# Mutating a minibinder against a Microbacteriaceae nucleotidyltransferase domain

The target is a nucleotidyltransferase domain-containing protein from Microbacteriaceae.

Target sequence: MTIPAVSGDYALLPPGRHSATLAEMETYFVSQAPFSSERELLFQAFKTWLSIVDQLLPSSRYWVDGGFVTHKPWSAPSDVDVMILCKQEAVDALKQEEQTRLEQLFTSAAAGMPRFQPMGGLVDAFLCYRGTNGKADYWMKQWSRVKDSDGNEVLGVEKGFLEVLP

Starting binder: QLSKRERLDLLYLLARGASPEEAERYYAAFMRVYNDDDDDDGGDSEDDAKYYQQIAFRFMFFMRKIRRAR

Modelled complex:
Amino acid sequence: MTIPAVSGDYALLPPGRHSATLAEMETYFVSQAPFSSERELLFQAFKTWLSIVDQLLPSSRYWVDGGFVTHKPWSAPSDVDVMILCKQEAVDALKQEEQTRLEQLFTSAAAGMPRFQPMGGLVDAFLCYRGTNGKADYWMKQWSRVKDSDGNEVLGVEKGFLEVLP
Amino acid sequence: QLSKRERLDLLYLLARGASPEEAERYYAAFMRVYNDDDDDDGGDSEDDAKYYQQIAFRFMFFMRKIRRAR
């Protein structure tokens, strides 16, 4: 599959969920993107993260958004934003050691505790369940929103994101 | 009164200091707030939406640890 070209002042994907292989993601969002050297480090961290998480939570889907899936020219992305959509059964089946390992692979925060971001901060990852009580539709809506360079929502426009095929 | 973020924070903190039975009640209350889709008239900022996912992840795995210690 081919990733559609980014466009507009914010160099964003067109609306929708766009499937991509890791090779296609590397070509378009590392080799052909601005700040390719900085992006290479992020992409290596993402691939390592994906390999570990997919072993722990088989049959999952992966959605990628944020600055990494743009060609914005004004700054390098600081991380890769990824959401896993996994089966609740796979999480429930984790052994204690596997749960401890999984906890180190997802961004977490709470009052009275420091925020943690995995892979030395290079991956910003969160987990949703597949199925009826999951948040997939909510996040499709969230990731269709466009923000300007100051972080303000730009109304009346939509963008897309990637679904990565491991 | 309390924002959604503050309510989620409070319930998590209360559960951390509670007995297992009380923690279950706080977690149930937390999940009701977390799953409450108030409206879609602009919704949460992306930062807030991400925070809700982050604290829910932490609470969920805290509860799994408590339940396993039983």
């Amino acid at each position: 599959m081919t990733i559609p070209a980014v466009s507009g002042d914010y160099a964003l994907l067109p609306p929708g969920r766009h499937s991509a292989t890791l090779a296609e993601m590397e070509t378009y969002f590392v080799s052909q993107a601005p700040f390719s050297s900085e992006r290479e480090l992020l992409f290596q961290a993402f691939k390592t993260w994906l390999s570990i998480v997919d072993q722990l939570l088989p049959s999952s889907r992966y959605w990628v958004d944020g600055g990494f899936v743009t060609h914005k020219p004004w700054s390098a992305p600081s991380d890769v934003d990824v959401m896993i959509l996994c089966k609740q059964e796979a999480v429930d089946a984790l052994k204690q050691e596997e749960q401890t390992r999984l906890e180190q692979l997802f961004t977490s925060a709470a009052a009275g505790m420091p925020r943690f971001q995995p892979m030395g901060g290079l991956v910003d990852a969160f987990l949703c369940y597949r199925g009826t009580n999951g948040k997939a539709d909510y996040w499709m809506k969230q990731w269709s929103r466009v923000k300007d360079s100051d972080g303000n929502e730009v109304l009346g426009v939509e963008k897309g994101f990637l679904e990565v095929l491991p | 009164q309390l924002s959604k973020r503050e309510r989620l924070d409070l319930l998590y903190l209360l559960a951390r200091g509670a007995s297992p039975e009380e923690a279950e009640r706080y977690y149930a209350a937390f999940m009701r707030v977390y799953n409450d889709d108030d409206d879609d008239d602009g919704g949460d900022s992306e930062d807030d939406a991400k925070y809700y996912q982050q604290i829910a992840f932490r609470f969920m795995f805290f509860m799994r640890k408590i339940r396993r210690a039983r």

All structures and binding effects described here are computational predictions, not measurements.

## Helix 2 and the length of helix 3

The first candidate, Y34→A/A49→M, ranks far worse than the starting binder, our initial baseline. Binder Y34, on helix 2, lies against target K135 and makes a backbone hydrogen bond to it, while A49, on helix 3, rests on target Y138 and W139. The mutant cannot be placed reliably, so the damage could come from the missing ring, the longer methionine or both.

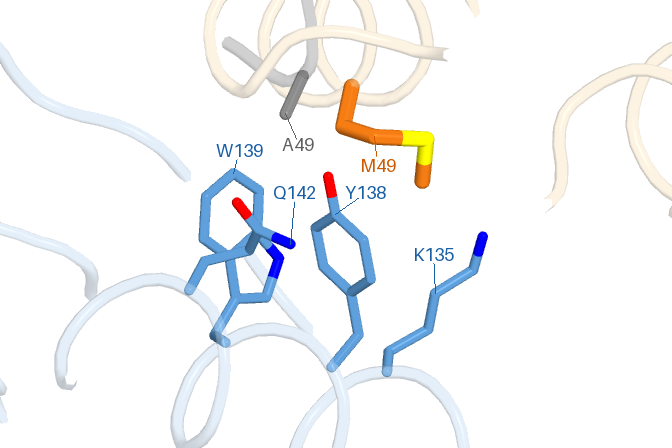
A49→M near target K135, Y138, W139 and Q142, with the old side chain in gray, the new one in orange and target residues in blue. The close-ups each come from a single predicted structure, whose polar contacts are dashed; the text goes by what most predictions agree on, which may be fewer bonds.

F61→R/K65→S also ranks far worse. Further along helix 3, binder F61 sits among target V91, Q99, L102 and E103, and K65 forms a salt bridge with E103. No dependable binding mode emerges, though putting a charge into that partly hydrophobic site is a plausible cause.

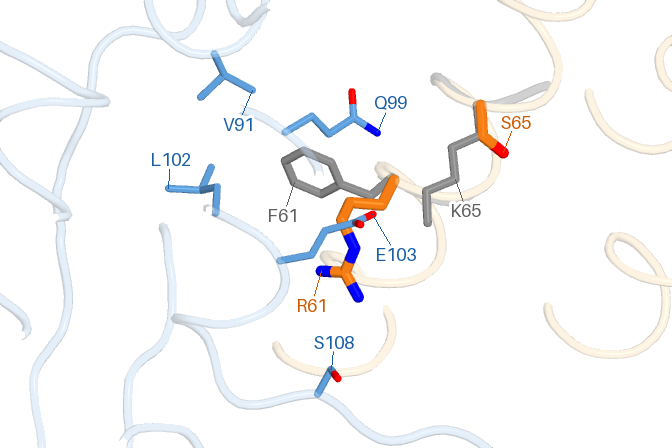
F61→R/K65→S laid onto the baseline pose, with target V91, Q99, L102 and E103.

With A49→T/Q54→A, the ranking is essentially unchanged, and the baseline stays. Threonine keeps the contact with target W139 and trades Y138 for Q142. Alanine at 54 still touches target T107, S108 and A109, suggesting that this loop has little need of the glutamine's amide.

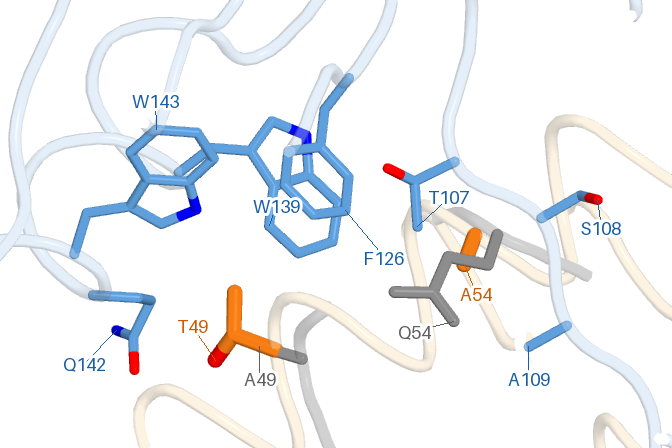
A49→T/Q54→A beside target T107, S108, A109, W139 and Q142.

A49→W/R64→Q is computed to be unfavorable. Tryptophan extends the contacts at 49 to target Q142 and W143. Binder R64, however, had a salt bridge with target D92 and hydrogen bonds to Q99 and the V91 backbone, whereas glutamine offers only a hydrogen bond to D92. That loss may outweigh the added packing, although the bulky indole could carry its own cost.

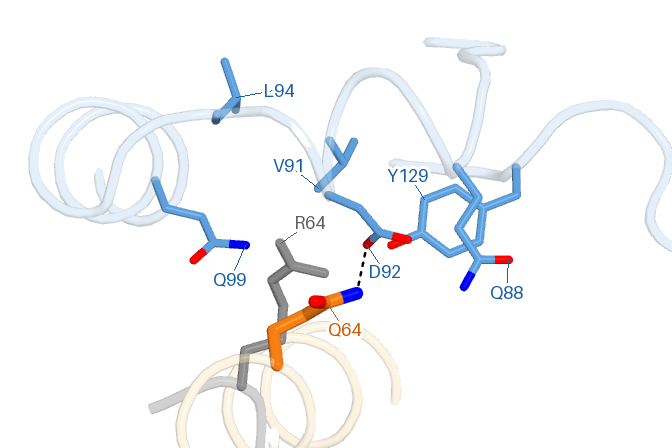
R64→Q among target V91, D92, L94 and Q99.

Q54→E/R64→L ranks worse too. Glutamate pairs with target R115 but also approaches the negative D124, so its charge is probably a mixed benefit. Leucine's side chain cannot hydrogen bond, and it only grazes target V91, D92 and Q99. Losing R64 is the common thread with the previous candidate.

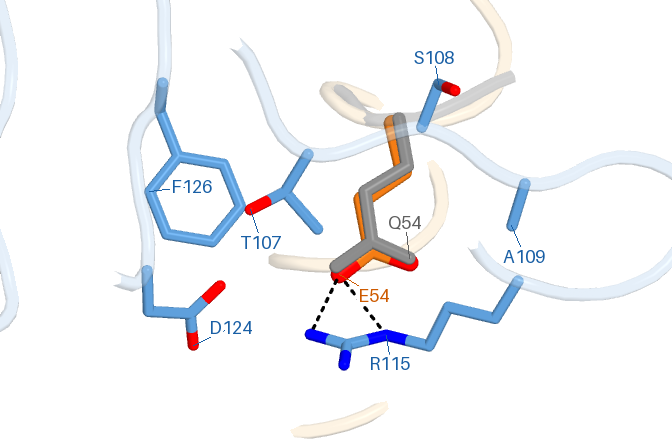
Q54→E with target R115, D124, F126 and the T107–A109 stretch.

The candidate Y34→L/K65→M is computed to be strongly unfavorable. Neither new residue holds a consistent contact, so the binder gives up both the interaction of position 34 with target K135 and the salt bridge to E103. Their separate costs cannot be told apart.

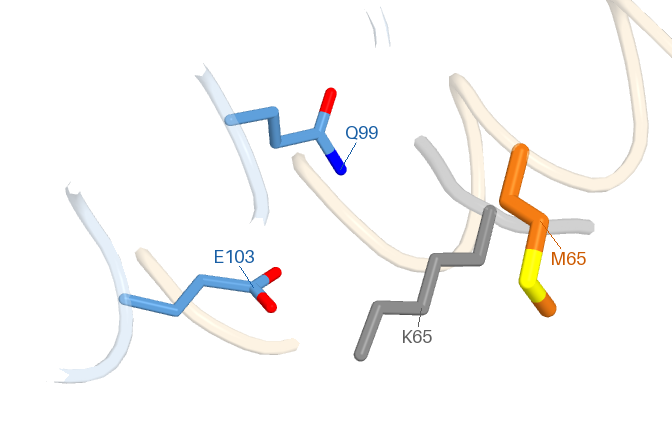
K65→M alongside target Q99 and E103.

## The acidic loop and the helices around it

D44→P/K65→R ranks about level with the baseline and is not kept. In the binder's acidic loop, proline loses the aspartate's hydrogen bond to target Y138, but retains the backbone bond to R145 and leans on Q142. Arginine preserves the salt bridge with target E103, as expected of a conservative swap.

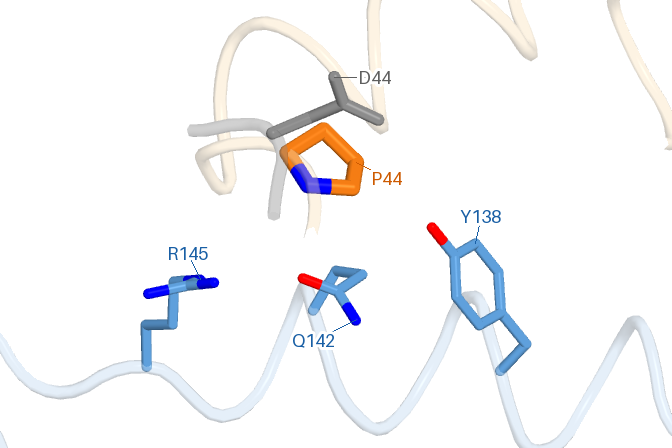
D44→P next to target Y138, Q142 and R145.

D9→W/F61→N ranks far worse. Binder D9, on helix 1, touches target A111 in the baseline, but the mutant's placement is too uncertain to show what tryptophan does there. Replacing F61 with a polar residue again accompanies a collapse, which points to its packing on target V91 and L102 without isolating it.

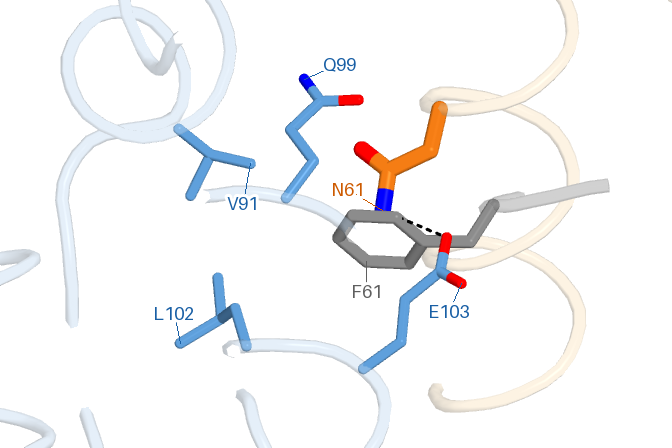
F61→N amid target V91, Q99, L102 and E103.

Y34→K/A49→V is computed to be highly unfavorable, and yields no trustworthy complex. Lysine would put a positive charge where the tyrosine lay against target K135. Valine adds a branched side chain against target Y138 and W139, but the similarly shaped threonine was tolerated, so position 34 is the likelier culprit.

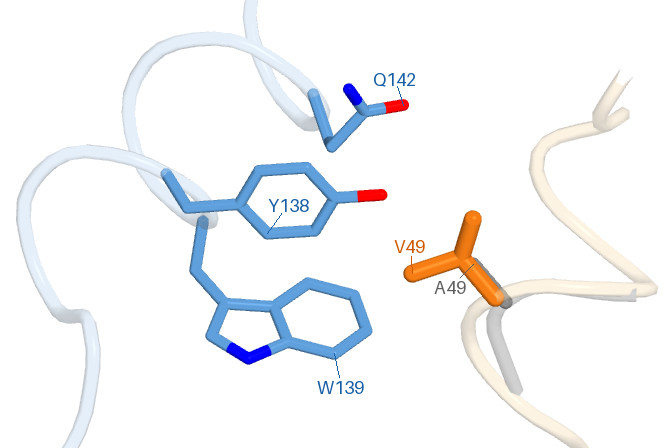
A49→V facing target Y138, W139 and Q142.

## The target's central strand and its flanks

Q53→M/F57→H ranks much worse than the baseline. Methionine keeps the glutamine's contacts with target F126 and W139 and adds C128. Binder F57 was packed against target E103, F106 and L127; histidine hydrogen bonds to the E103 backbone and stays near F106, but lets go of L127 on the strand. Binder K50 also loses its salt bridge with target D124. These losses may contribute, though the contacts hardly explain so large a drop.

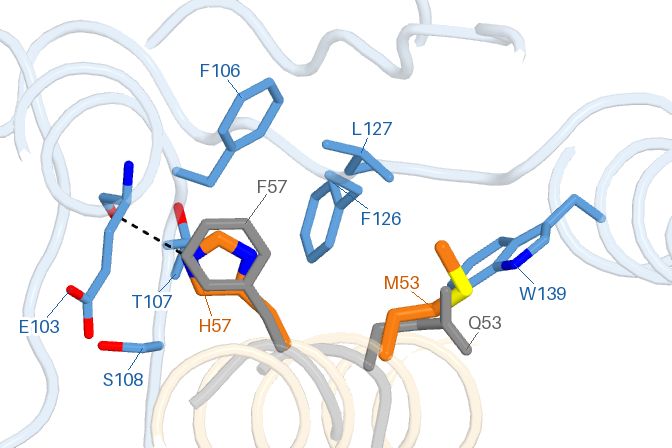
Q53→M/F57→H with target E103, F106, F126, L127 and W139.

Y34→F/K65→N ranks better, and both mutations enter the baseline. Phenylalanine keeps the packing and backbone hydrogen bond with target K135, so the tyrosine hydroxyl looks dispensable. Given the results with alanine, leucine and lysine, the ring probably matters. Asparagine exchanges the salt bridge with target E103 for a hydrogen bond to Q99, so position 65 apparently needs no charge. Either mutation could account for the gain.

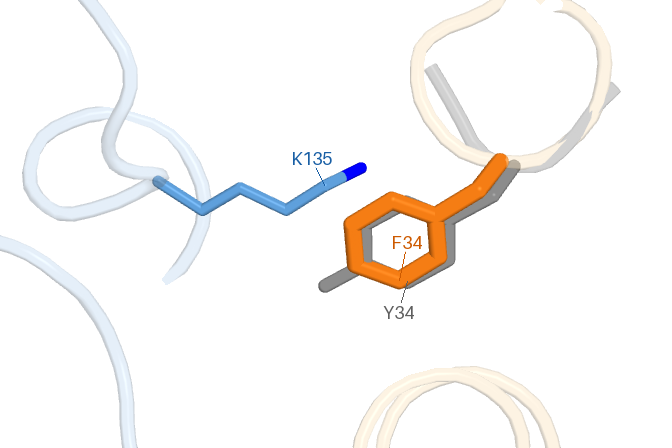
Y34→F beside target K135.

Against this new baseline, A49→T/Q53→G ranks far worse, with no reliable pose to inspect. Because threonine at 49 was tolerated earlier, suspicion falls on glycine. It removes the side chain that covered target F126 and W139, and its flexibility tends to destabilize a helix.

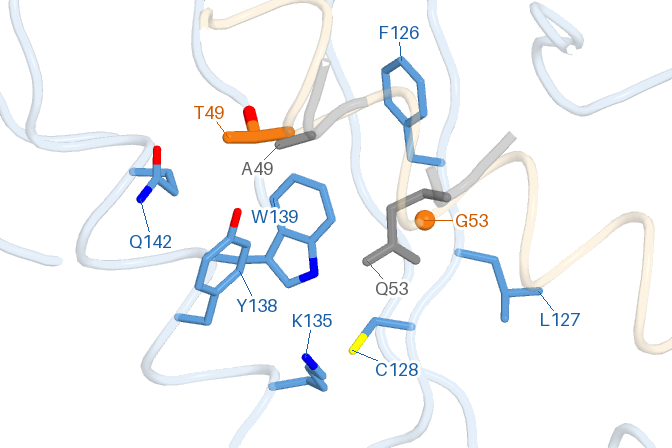
A49→T/Q53→G near target F126, L127, Y138 and W139.

Y51→F/R64→L is computed to be very unfavorable. Phenylalanine at 51 touches target A109 just as tyrosine does. In the current baseline, binder R64 hydrogen bonds to target Q99 and the backbone of V91 and L94, while leucine merely rests against Q99. The lost polar network is the more obvious explanation, in line with the earlier R64 replacements.

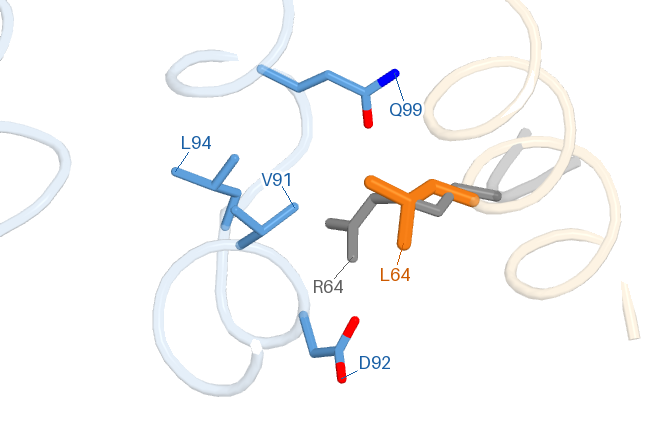
R64→L with target V91, D92, L94 and Q99.

The pair D39→N/F57→Y ranks far worse and leaves the binder's position unresolved. Binder D39, in the loop, contacts target Y138, and asparagine keeps its shape while removing the charge. Tyrosine adds a hydroxyl to the ring lying among target E103, F106 and L127. There may be no room for it, but that remains a guess.

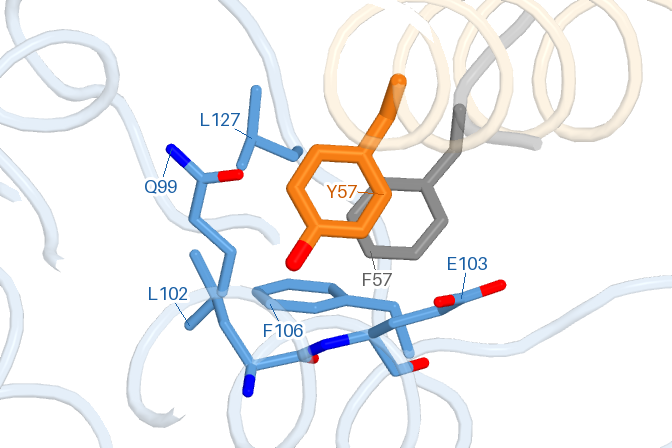
F57→Y among target L102, E103, F106 and L127.

D44→Y/F57→N ranks worse. Tyrosine lies against target Y138 but gives up the aspartate's hydrogen bonds to Y138, Q142 and R145. Asparagine at 57 leaves target E103 and F106, stays against L127 and hydrogen bonds to its backbone. That new bond apparently does not repay the combined losses.

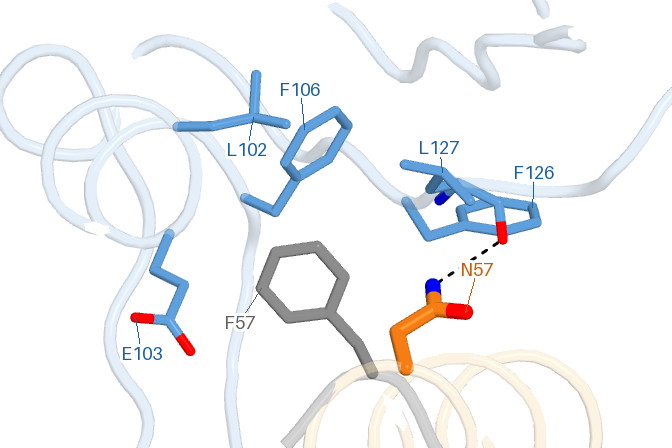
F57→N near target E103, F106, F126 and L127.

Q54→A/F57→Q is computed to be favorable and becomes the baseline. Alanine keeps the contacts with target T107 and S108 and adds A109. Glutamine at 57 replaces the phenylalanine's packing with hydrogen bonds to the target backbone at T107, A125 and L127, while lying against F126. Binder Q53 also gains a bond to the L127 backbone. One methylene longer than asparagine, glutamine seems able to bridge loop and strand. Since Q54→A appeared earlier in a neutral pair, Q57 is the likelier source of the gain, though it is never tested alone.

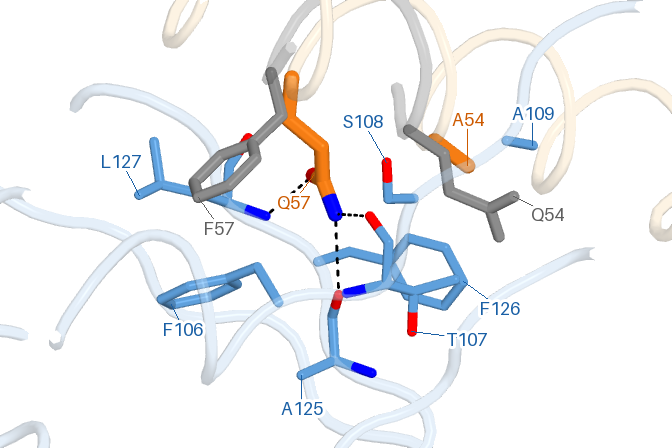
Q54→A/F57→Q with target T107, S108, A109, A125, F126 and L127.

## The whole interface

The best design carries Y34→F/Q54→A/F57→Q/K65→N. It ranks far better than the start, and its interface is predicted with confidence.

Final binder: QLSKRERLDLLYLLARGASPEEAERYYAAFMRVFNDDDDDDGGDSEDDAKYYQAIAQRFMFFMRNIRRAR

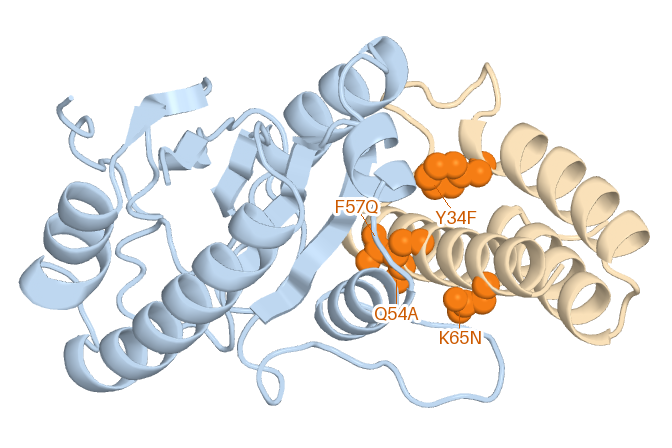
The final complex, with the target in pale blue, the binder in pale orange and the mutated side chains as orange spheres.

Helix 3 carries most of the modelled interface. Because every mutation came with a partner, the preferences at single positions are inferences.

At the center, the predictions favor glutamines at binder positions 53 and 57, which cover target F126 and hydrogen bond to the neighboring backbone. Alanine suffices at 54, and a small residue serves at 49 against target W139. Toward the helix's end, they favor phenylalanine at 61 against target L102, arginine at 64 for V91, D92 and Q99, and a polar side chain at 65 that reaches Q99 or E103. On helix 2, they favor an aromatic ring at 34 against target K135. Binder K50, R58 and R68 add polar contacts with target D81, S108 and Q99 respectively, but are never varied.

The predictions argue against removing the ring at 34 or 61, replacing R64 with a shorter neutral residue, or putting glycine at 53. At 57, polarity alone does not appear to be enough: candidates with histidine, tyrosine or asparagine all rank worse, and the favored side chain is a flexible amide long enough to reach the backbone of both the target's loop and its strand.